Side-chain swaps in a minibinder against a phage gp6-like head-tail connector protein

The target is a phage gp6-like head-tail connector protein from Parvularcula.

Target sequence: MYTLLTPPASEPLSLSDVKTALRIDHDDDDTALAGMIATARTFLERRLDHAFLDQSWQARVEGAPDGPVPLRPGAVTAVTSVTITDEDGATTALSSDDWRLCGSKPESIQFLTPLPSSTSHIDVVYSSGAADTDDIPADLLRALYLLTAHYYEERELFRERRYVPVPLGVEALIEAYKEVRL

Starting binder sequence: SVVVYESEEERARARRELRRLFRELLRAFDRNEAAGGGDPELFRAFRAALRRFAEFAARNPQL

Structure prediction before any mutation:
């Protein structure tokens, strides 16, 4: 179970940058565009398991896991705390010597010593995402821009009454993007 | 109008076409960015590729 503790301070793409890139010279769609940026960012973070900008989360894991535990979204930059709660409700903080981040981003935590069998759950508080926009992988920014542009173009198609709005075919867009490799 | 597939092969062909349209969109985007936004023909090519991808996606929502 994952709980957002601190959301990112800003969006990875500014409204101004999107409007400039798409040659939008009016303010009529500003609210909708801002929503499209946030929607595209949230969707991509979930689907690619990759945080764009710095944000903090709590992962709660039931029991005592045997292998790596996912920390979503990935690109974990820091672990603030790891707390074990036993069957009696007593808590113990693990030291940084008792775990390691793993995975290629990284995006998982591995415990280095066996956890007590009396473990009820584990809470991991961590941060994921880049410190600023310049540190975001360029391919992630490109995907975000293109998905935002796609949402805007769909709205234009609807205004022209060429297509009825439907749930987005974003699965195919994500699959095509994955083949290019992040 | 929404495309309805009669077979998995038809669905697979549609998925390959969507990927082709996306790769064309990527190329058009990259060319426009490399030109710094100063070439109107490259911008129009980008917008056309975006339109083609969006239209195909709208007709094929289940892909």
């Amino acid at each position: 179970m994952y709980t957002l503790l601190t959301p990112p301070a800003s969006e990875p793409l500014s409204l101004s940058d999107v409007k400039t890139a798409l040659r939008i010279d009016h303010d009529d769609d500003d609210t909708a565009l801002a929503g499209m940026i946030a929607t595209a960012r949230t969707f991509l973070e979930r689907r690619l398991d990759h945080a764009f900008l710095d944000q903090s989360w709590q992962a709660r894991v039931e029991g005592a896991p045997d292998g790596p535990v996912p920390l979503r979204p990935g690109a974990v930059t820091a672990v603030t705390s790891v707390t074990i709660t036993d069957e009696d409700g007593a808590t113990t903080a693990l030291s940084s010597d008792d775990w390691r981040l793993c995975g290629s981003k990284p995006e998982s935590i591995q415990f280095l010593t066996p956890l007590p069998s009396s473990t009820s759950h584990i809470d991991v508080v961590y941060s994921s995402g880049a410190a600023d926009t310049d540190d975001i992988p360029a391919d992630l920014l490109r995907a975000l821009y293109l998905l935002t542009a796609h949402y805007y173009e769909e709205r234009e198609l609807f205004r022209e009454r060429r297509y009825v709005p439907v749930p987005l075919g974003v699965e195919a867009l994500i699959e095509a993007y994955k083949e290019v490799r992040l | 109008s929404v495309v309805v597939y009669e077979s998995e092969e038809e669905r697979a062909r549609a998925r390959r076409e969507l990927r082709r349209l996306f790769r064309e969109l990527l190329r058009a985007f990259d060319r426009n960015e490399a030109a710094g936004g100063g070439d109107p023909e490259l911008f129009r090519a980008f917008r056309a590729a975006l339109r083609r991808f969006a239209e195909f996606a709208a007709r094929n929502p289940q892909l």

All structures and outcomes below reflect a computed view of the interface, not laboratory measurements.

(1) The starting binder serves as the reference for L18→W + D30→Y + R59→S. Binder L18 rests on target A172, D30 forms a salt bridge with target R142, and R59 lies against target Y163. For target binding, the combination is predicted to be highly detrimental. No reliable complex emerges, and the swaps are dropped. Loss of the charge pair or the added aromatic bulk could be responsible.

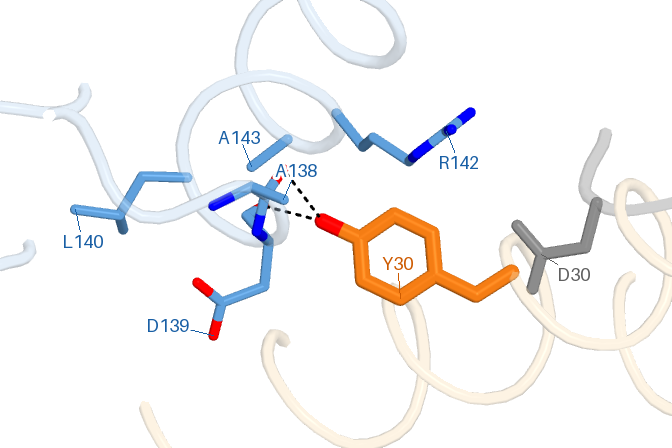
D30→Y near target D139, R142 and A143, with the old side chain in gray, the new one in orange and target residues in blue. Each close-up shows one of several predicted models, with close polar atoms joined by dashes; the text counts only contacts that most of the models share.

(2) F29→L + D30→E alters neighbors on binder helix 1. F29 sits against target R142, Y145 and L146, while D30 pairs with that same arginine. Modeling suggests that the binder loses much of its affinity, and its placement becomes uncertain. Both swaps preserve chemical class, so shape and reach may matter here beyond hydrophobicity and charge.

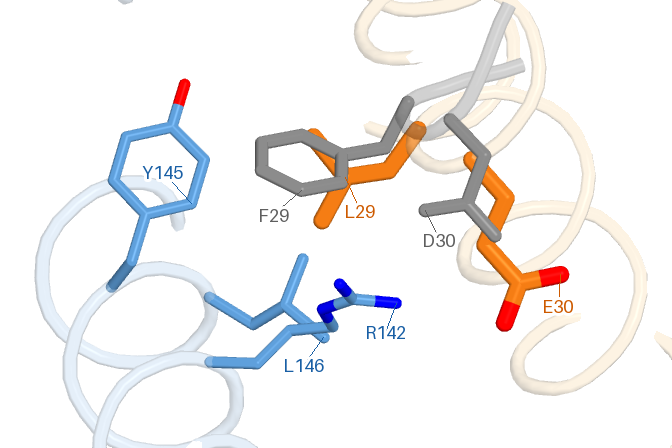
F29→L + D30→E with target R142, Y145 and L146.

(3) N32→H changes a helix 1 residue with no stable target contact. The predicted interface is worse than that of the reference. The histidine only grazes target A21, and binder F53 loses contact with target L173. In this background, the ring seems to gain too little to offset a disturbance elsewhere.

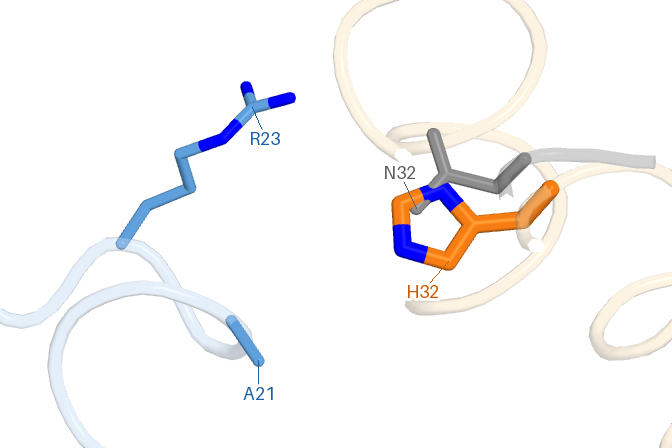
N32→H beside target A21 and R23.

(4) L18→I + F29→K + F46→S involves both binder helices. L18 touches target A172, F29 meets target R142, Y145 and L146, and F46 meets target L22 and Y145. The model estimates that binding is greatly diminished and yields no dependable pose. A plausible cause is the replacement of two rings with polar groups on a largely hydrophobic patch, with the lysine also bringing like charge toward target R142.

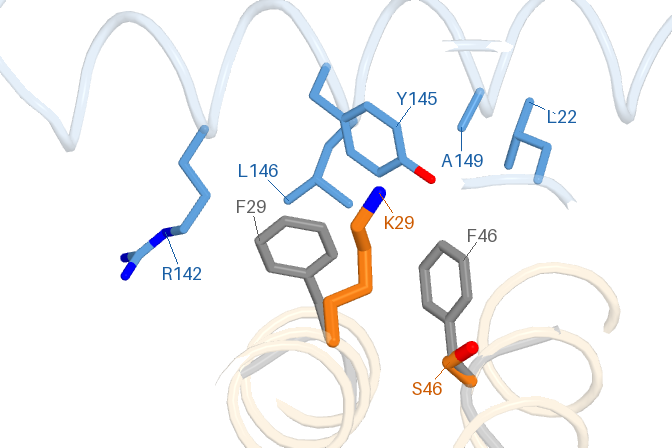
F29→K + F46→S, overlaid on the reference pose, with target L22, R142, Y145 and L146.

(5) F43→E + A54→L modifies binder helix 2, where F43 lies against target L22 and R23, and A54 against target E153. The prediction is sharply reduced binding, without a well-defined complex. Glutamate could in principle pair with the arginine but would poorly replace a ring against leucine. The effect of A54→L cannot be separated out.

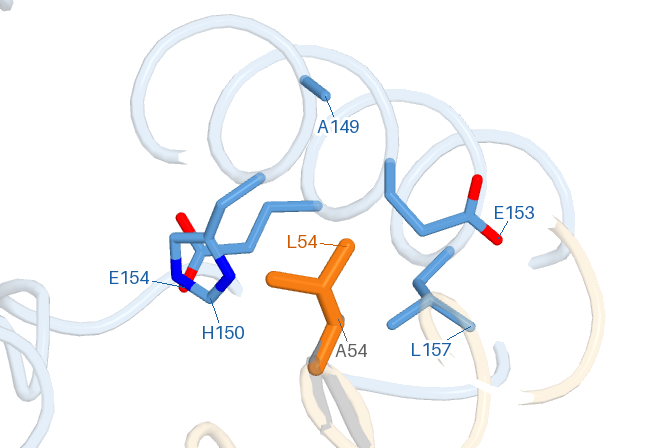
A54→L, overlaid on the reference pose, with target H150, E153 and E154.

(6) L18→M replaces the helix 1 leucine that touches target A172. According to the structural model, the swap increases binding, and this variant becomes the reference. Methionine touches the same alanine, so the contacts do not explain the gain.

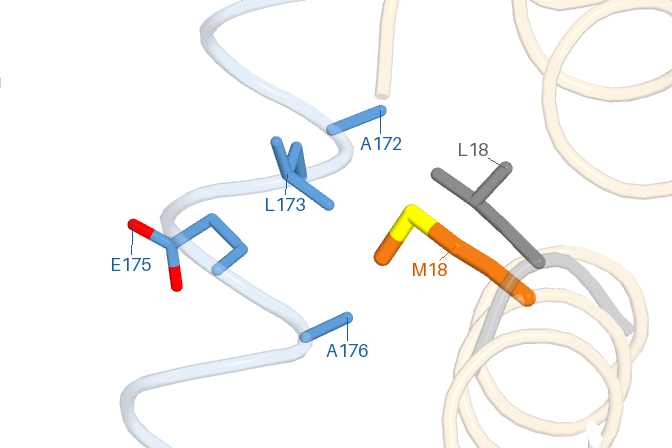
L18→M near target A172, L173 and A176.

(7) N32→H + A54→M combines swaps at binder N32, which lacks a steady partner, and A54, which touches target E153. As far as binding goes, the pair is predicted to be roughly neutral, and the reference stands. H32 hydrogen-bonds to the backbone of target A21 and leans on target R23, while M54 reaches target H150, E153, E154 and Y163. Losses elsewhere may cancel these gains, including binder M18's contact with target A172 and binder R47's hydrogen bond to the target L22 backbone.

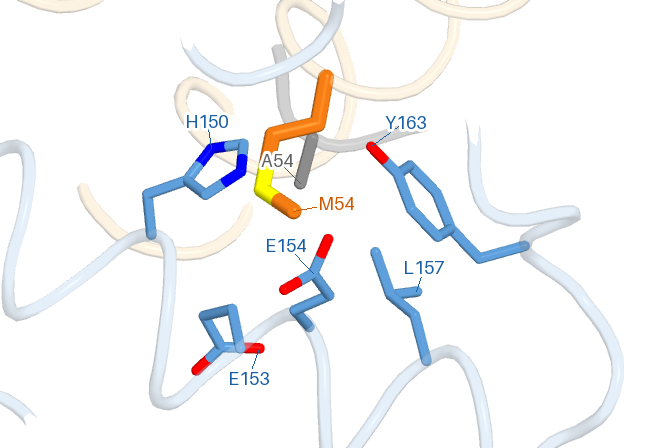
A54→M with target H150, E153, E154 and Y163.

(8) E33→M + G37→A + A54→M spans both binder helices and the loop between them. E33 has no stable contact, the G37 backbone hydrogen-bonds to target R23, and A54 touches target E153. Modeling suggests that the binder gains affinity, and all three swaps enter the reference. M33 settles against target A21 and Y145, A37 keeps the hydrogen bond and adds contact with target A21, and M54 extends across target H150, E153 and E154. Binder F53 also trades target H150 for A172 and A176. Broader nonpolar packing probably helps, although no single swap can be credited.

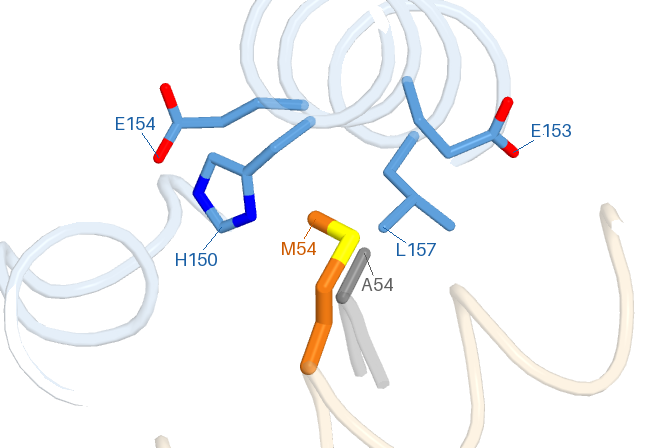
A54→M with target H150, E153, E154 and L157.

(9) A58→L enlarges a helix 2 residue that only brushes target V166. The modeled interface is poorer than that of the reference. Leucine does contact target V166 and P167, so the added packing at this edge brings no net benefit, for reasons the contacts leave unclear.

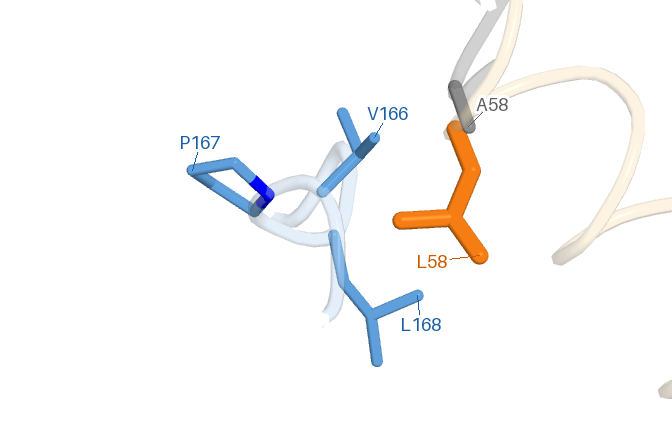
A58→L beside target V166, P167 and L168.

(10) R51→N removes a helix 2 arginine that lies along target E153 and L157 and forms salt bridges with target E153 and E160. The model estimates a large drop in binding and cannot place the binder reliably. Asparagine is short and neutral, so this isolated swap suggests that the acidic patch needs arginine's charge, its reach or both.

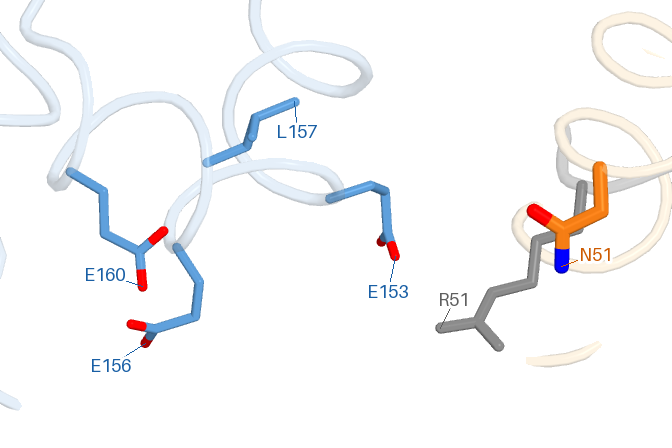
R51→N with target E153, L157 and E160.

(11) F29→M + A37→Q + F43→Q changes three interface residues. Binder F29 contacts target R142, Y145 and L146, A37 contacts target A21 and R23, and F43 contacts target L22 and R23. The prediction is much weaker binding, with no trustworthy pose. Flexible chains may substitute poorly for the two flat rings, and glutamine may also crowd the loop.

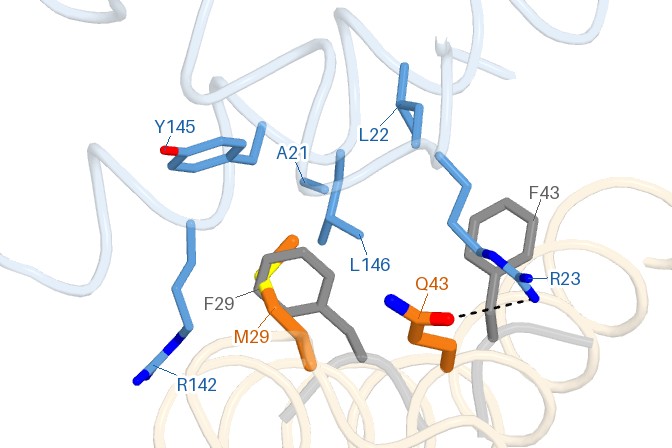
F29→M + F43→Q with target L22, R23, R142, Y145 and L146.

(12) L25→F + F29→I + P40→E alters binder L25 and F29, which share target L146, and P40, which skims target R23. According to the structural model, binding decreases steeply. The complex is too uncertain for contacts to be read. A ring at position 25 apparently fails to make up for one removed a helical turn away, though losing the proline could also contribute.

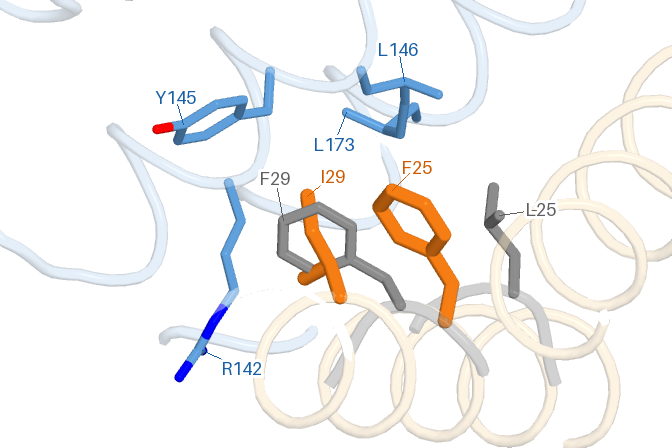
L25→F + F29→I with target R142, Y145, L146 and L173.

(13) M54→N replaces the binder methionine lying across target H150, E153 and E154. For target binding, the swap is predicted to be strongly detrimental, and no credible pose remains. Although these target residues are polar, methionine probably packs against their ring and methylene surfaces, which a short amide would cover poorly.

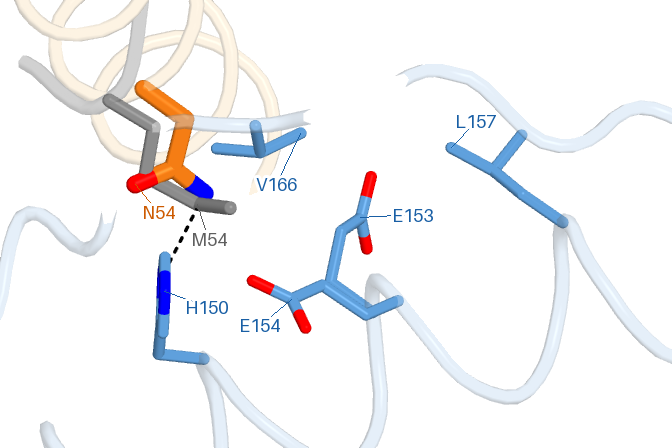
M54→N with target H150, E153 and E154.

(14) R19→Y + F43→L + M54→Q affects binder R19, salt-bridged to target E179, along with F43 on target L22 and R23, and M54 on target H150, E153 and E154. Modeling suggests a major loss of affinity, with the bound arrangement unresolved. The variant gives up a charge pair and the ring at 43 while making position 54 polar, any of which might be costly.

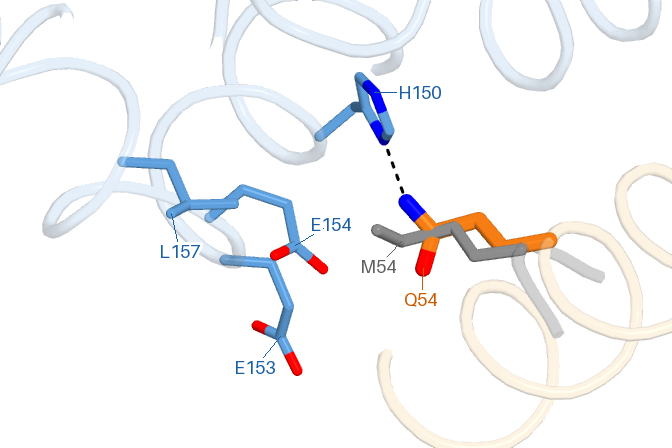
M54→Q with target H150, E153, E154 and L157.

(15) D30→W + M54→Y puts aromatic residues in place of the binder aspartate paired with target R142 and the methionine on target H150, E153 and E154. The predicted interface is far worse than that of the reference, and its geometry is unreliable. The lost salt bridge or the difficulty of accommodating large, rigid rings may account for this.

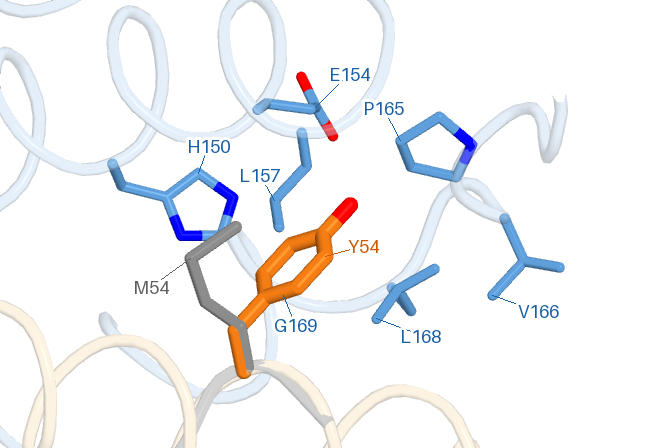
M54→Y, overlaid on the reference pose, with target H150, E154, L157 and V166.

(16) V4→I + N32→H changes binder V4, a loop residue without stable target contact, and N32, which now grazes target A21. The model estimates that the pair boosts binding, and it joins the reference. I4 still has no steady partner, whereas H32 hydrogen-bonds to the target A21 backbone and rests on target R23. The binder G38 backbone gains a hydrogen bond to that arginine, and binder A37 shifts from target A21 to T20. Histidine is the likelier contributor, but it is not isolated here. Given variants 3 and 7, any benefit probably depends on its surroundings, perhaps binder M33 and A37.

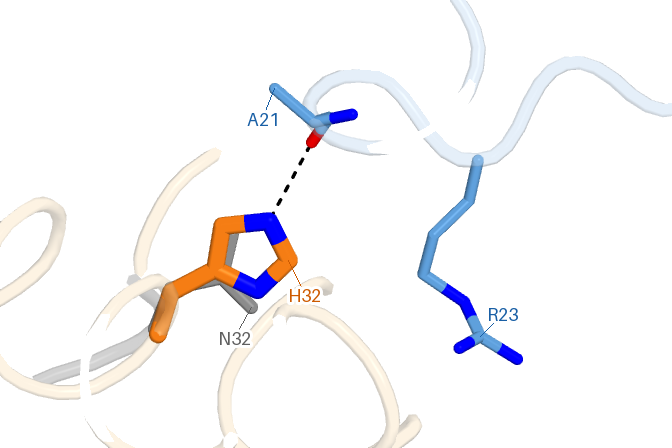
N32→H with target A21 and R23.

(17) F22→Y + F29→L + M54→L modifies three packing sites. Binder F22 meets target A176, Y177 and V180, F29 meets target R142, Y145 and L146, and M54 meets target H150, E153 and E154. The prediction is greatly reduced binding. Y22 keeps its partners and adds target L146, but L29 loses target Y145 and L54 retains only target H150. The hydrogen bond from binder G38 also disappears. The leucines may cover too little surface, though a cost from the tyrosine hydroxyl cannot be excluded.

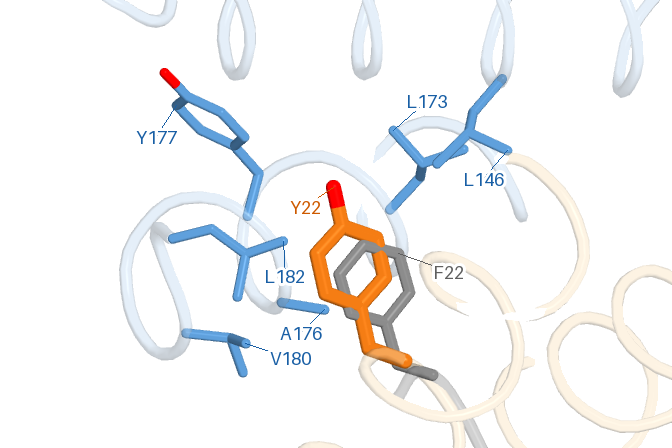
F22→Y with target L146, A176, Y177 and V180.

The best design overall is variant 16, which carries V4→I + L18→M + N32→H + E33→M + G37→A + A54→M. Its interface is confidently modeled, and it is predicted to bind far better than the starting design.

Final binder sequence: SVVIYESEEERARARREMRRLFRELLRAFDRHMAAGAGDPELFRAFRAALRRFMEFAARNPQL

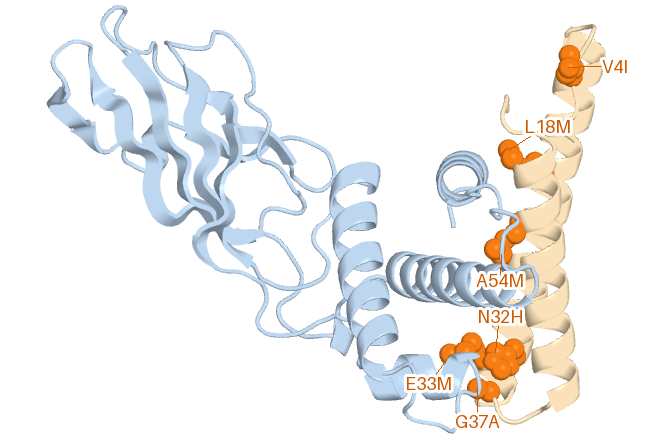
The final complex, with the target in pale blue, the binder in pale orange and side chains that differ from the start as orange spheres.

For this target, the predictions favor a broad hydrophobic face flanked by complementary charges. Binder F22, L25, L26, F29, F46, L50 and F53 cover the target surface around Y145, L146, A149, L173 and A176, while binder F43 covers target L22 and R23. Phenylalanine appears preferable at 29 and 43, although every replacement there comes with other swaps. Binder R51 supplies a long, positive side chain for target E153 and E160, and further salt bridges link binder R47, R19 and D30 to target E153, E179 and R142, respectively.

The predictions also favor a long, flexible, nonpolar residue at binder position 54, methionine at 18, and H32, M33 and A37 together against target T20, A21 and R23. They disfavor asparagine at 51 or 54, leucine at 58, histidine at 32 on its own, and combinations that remove the interface phenylalanines or D30.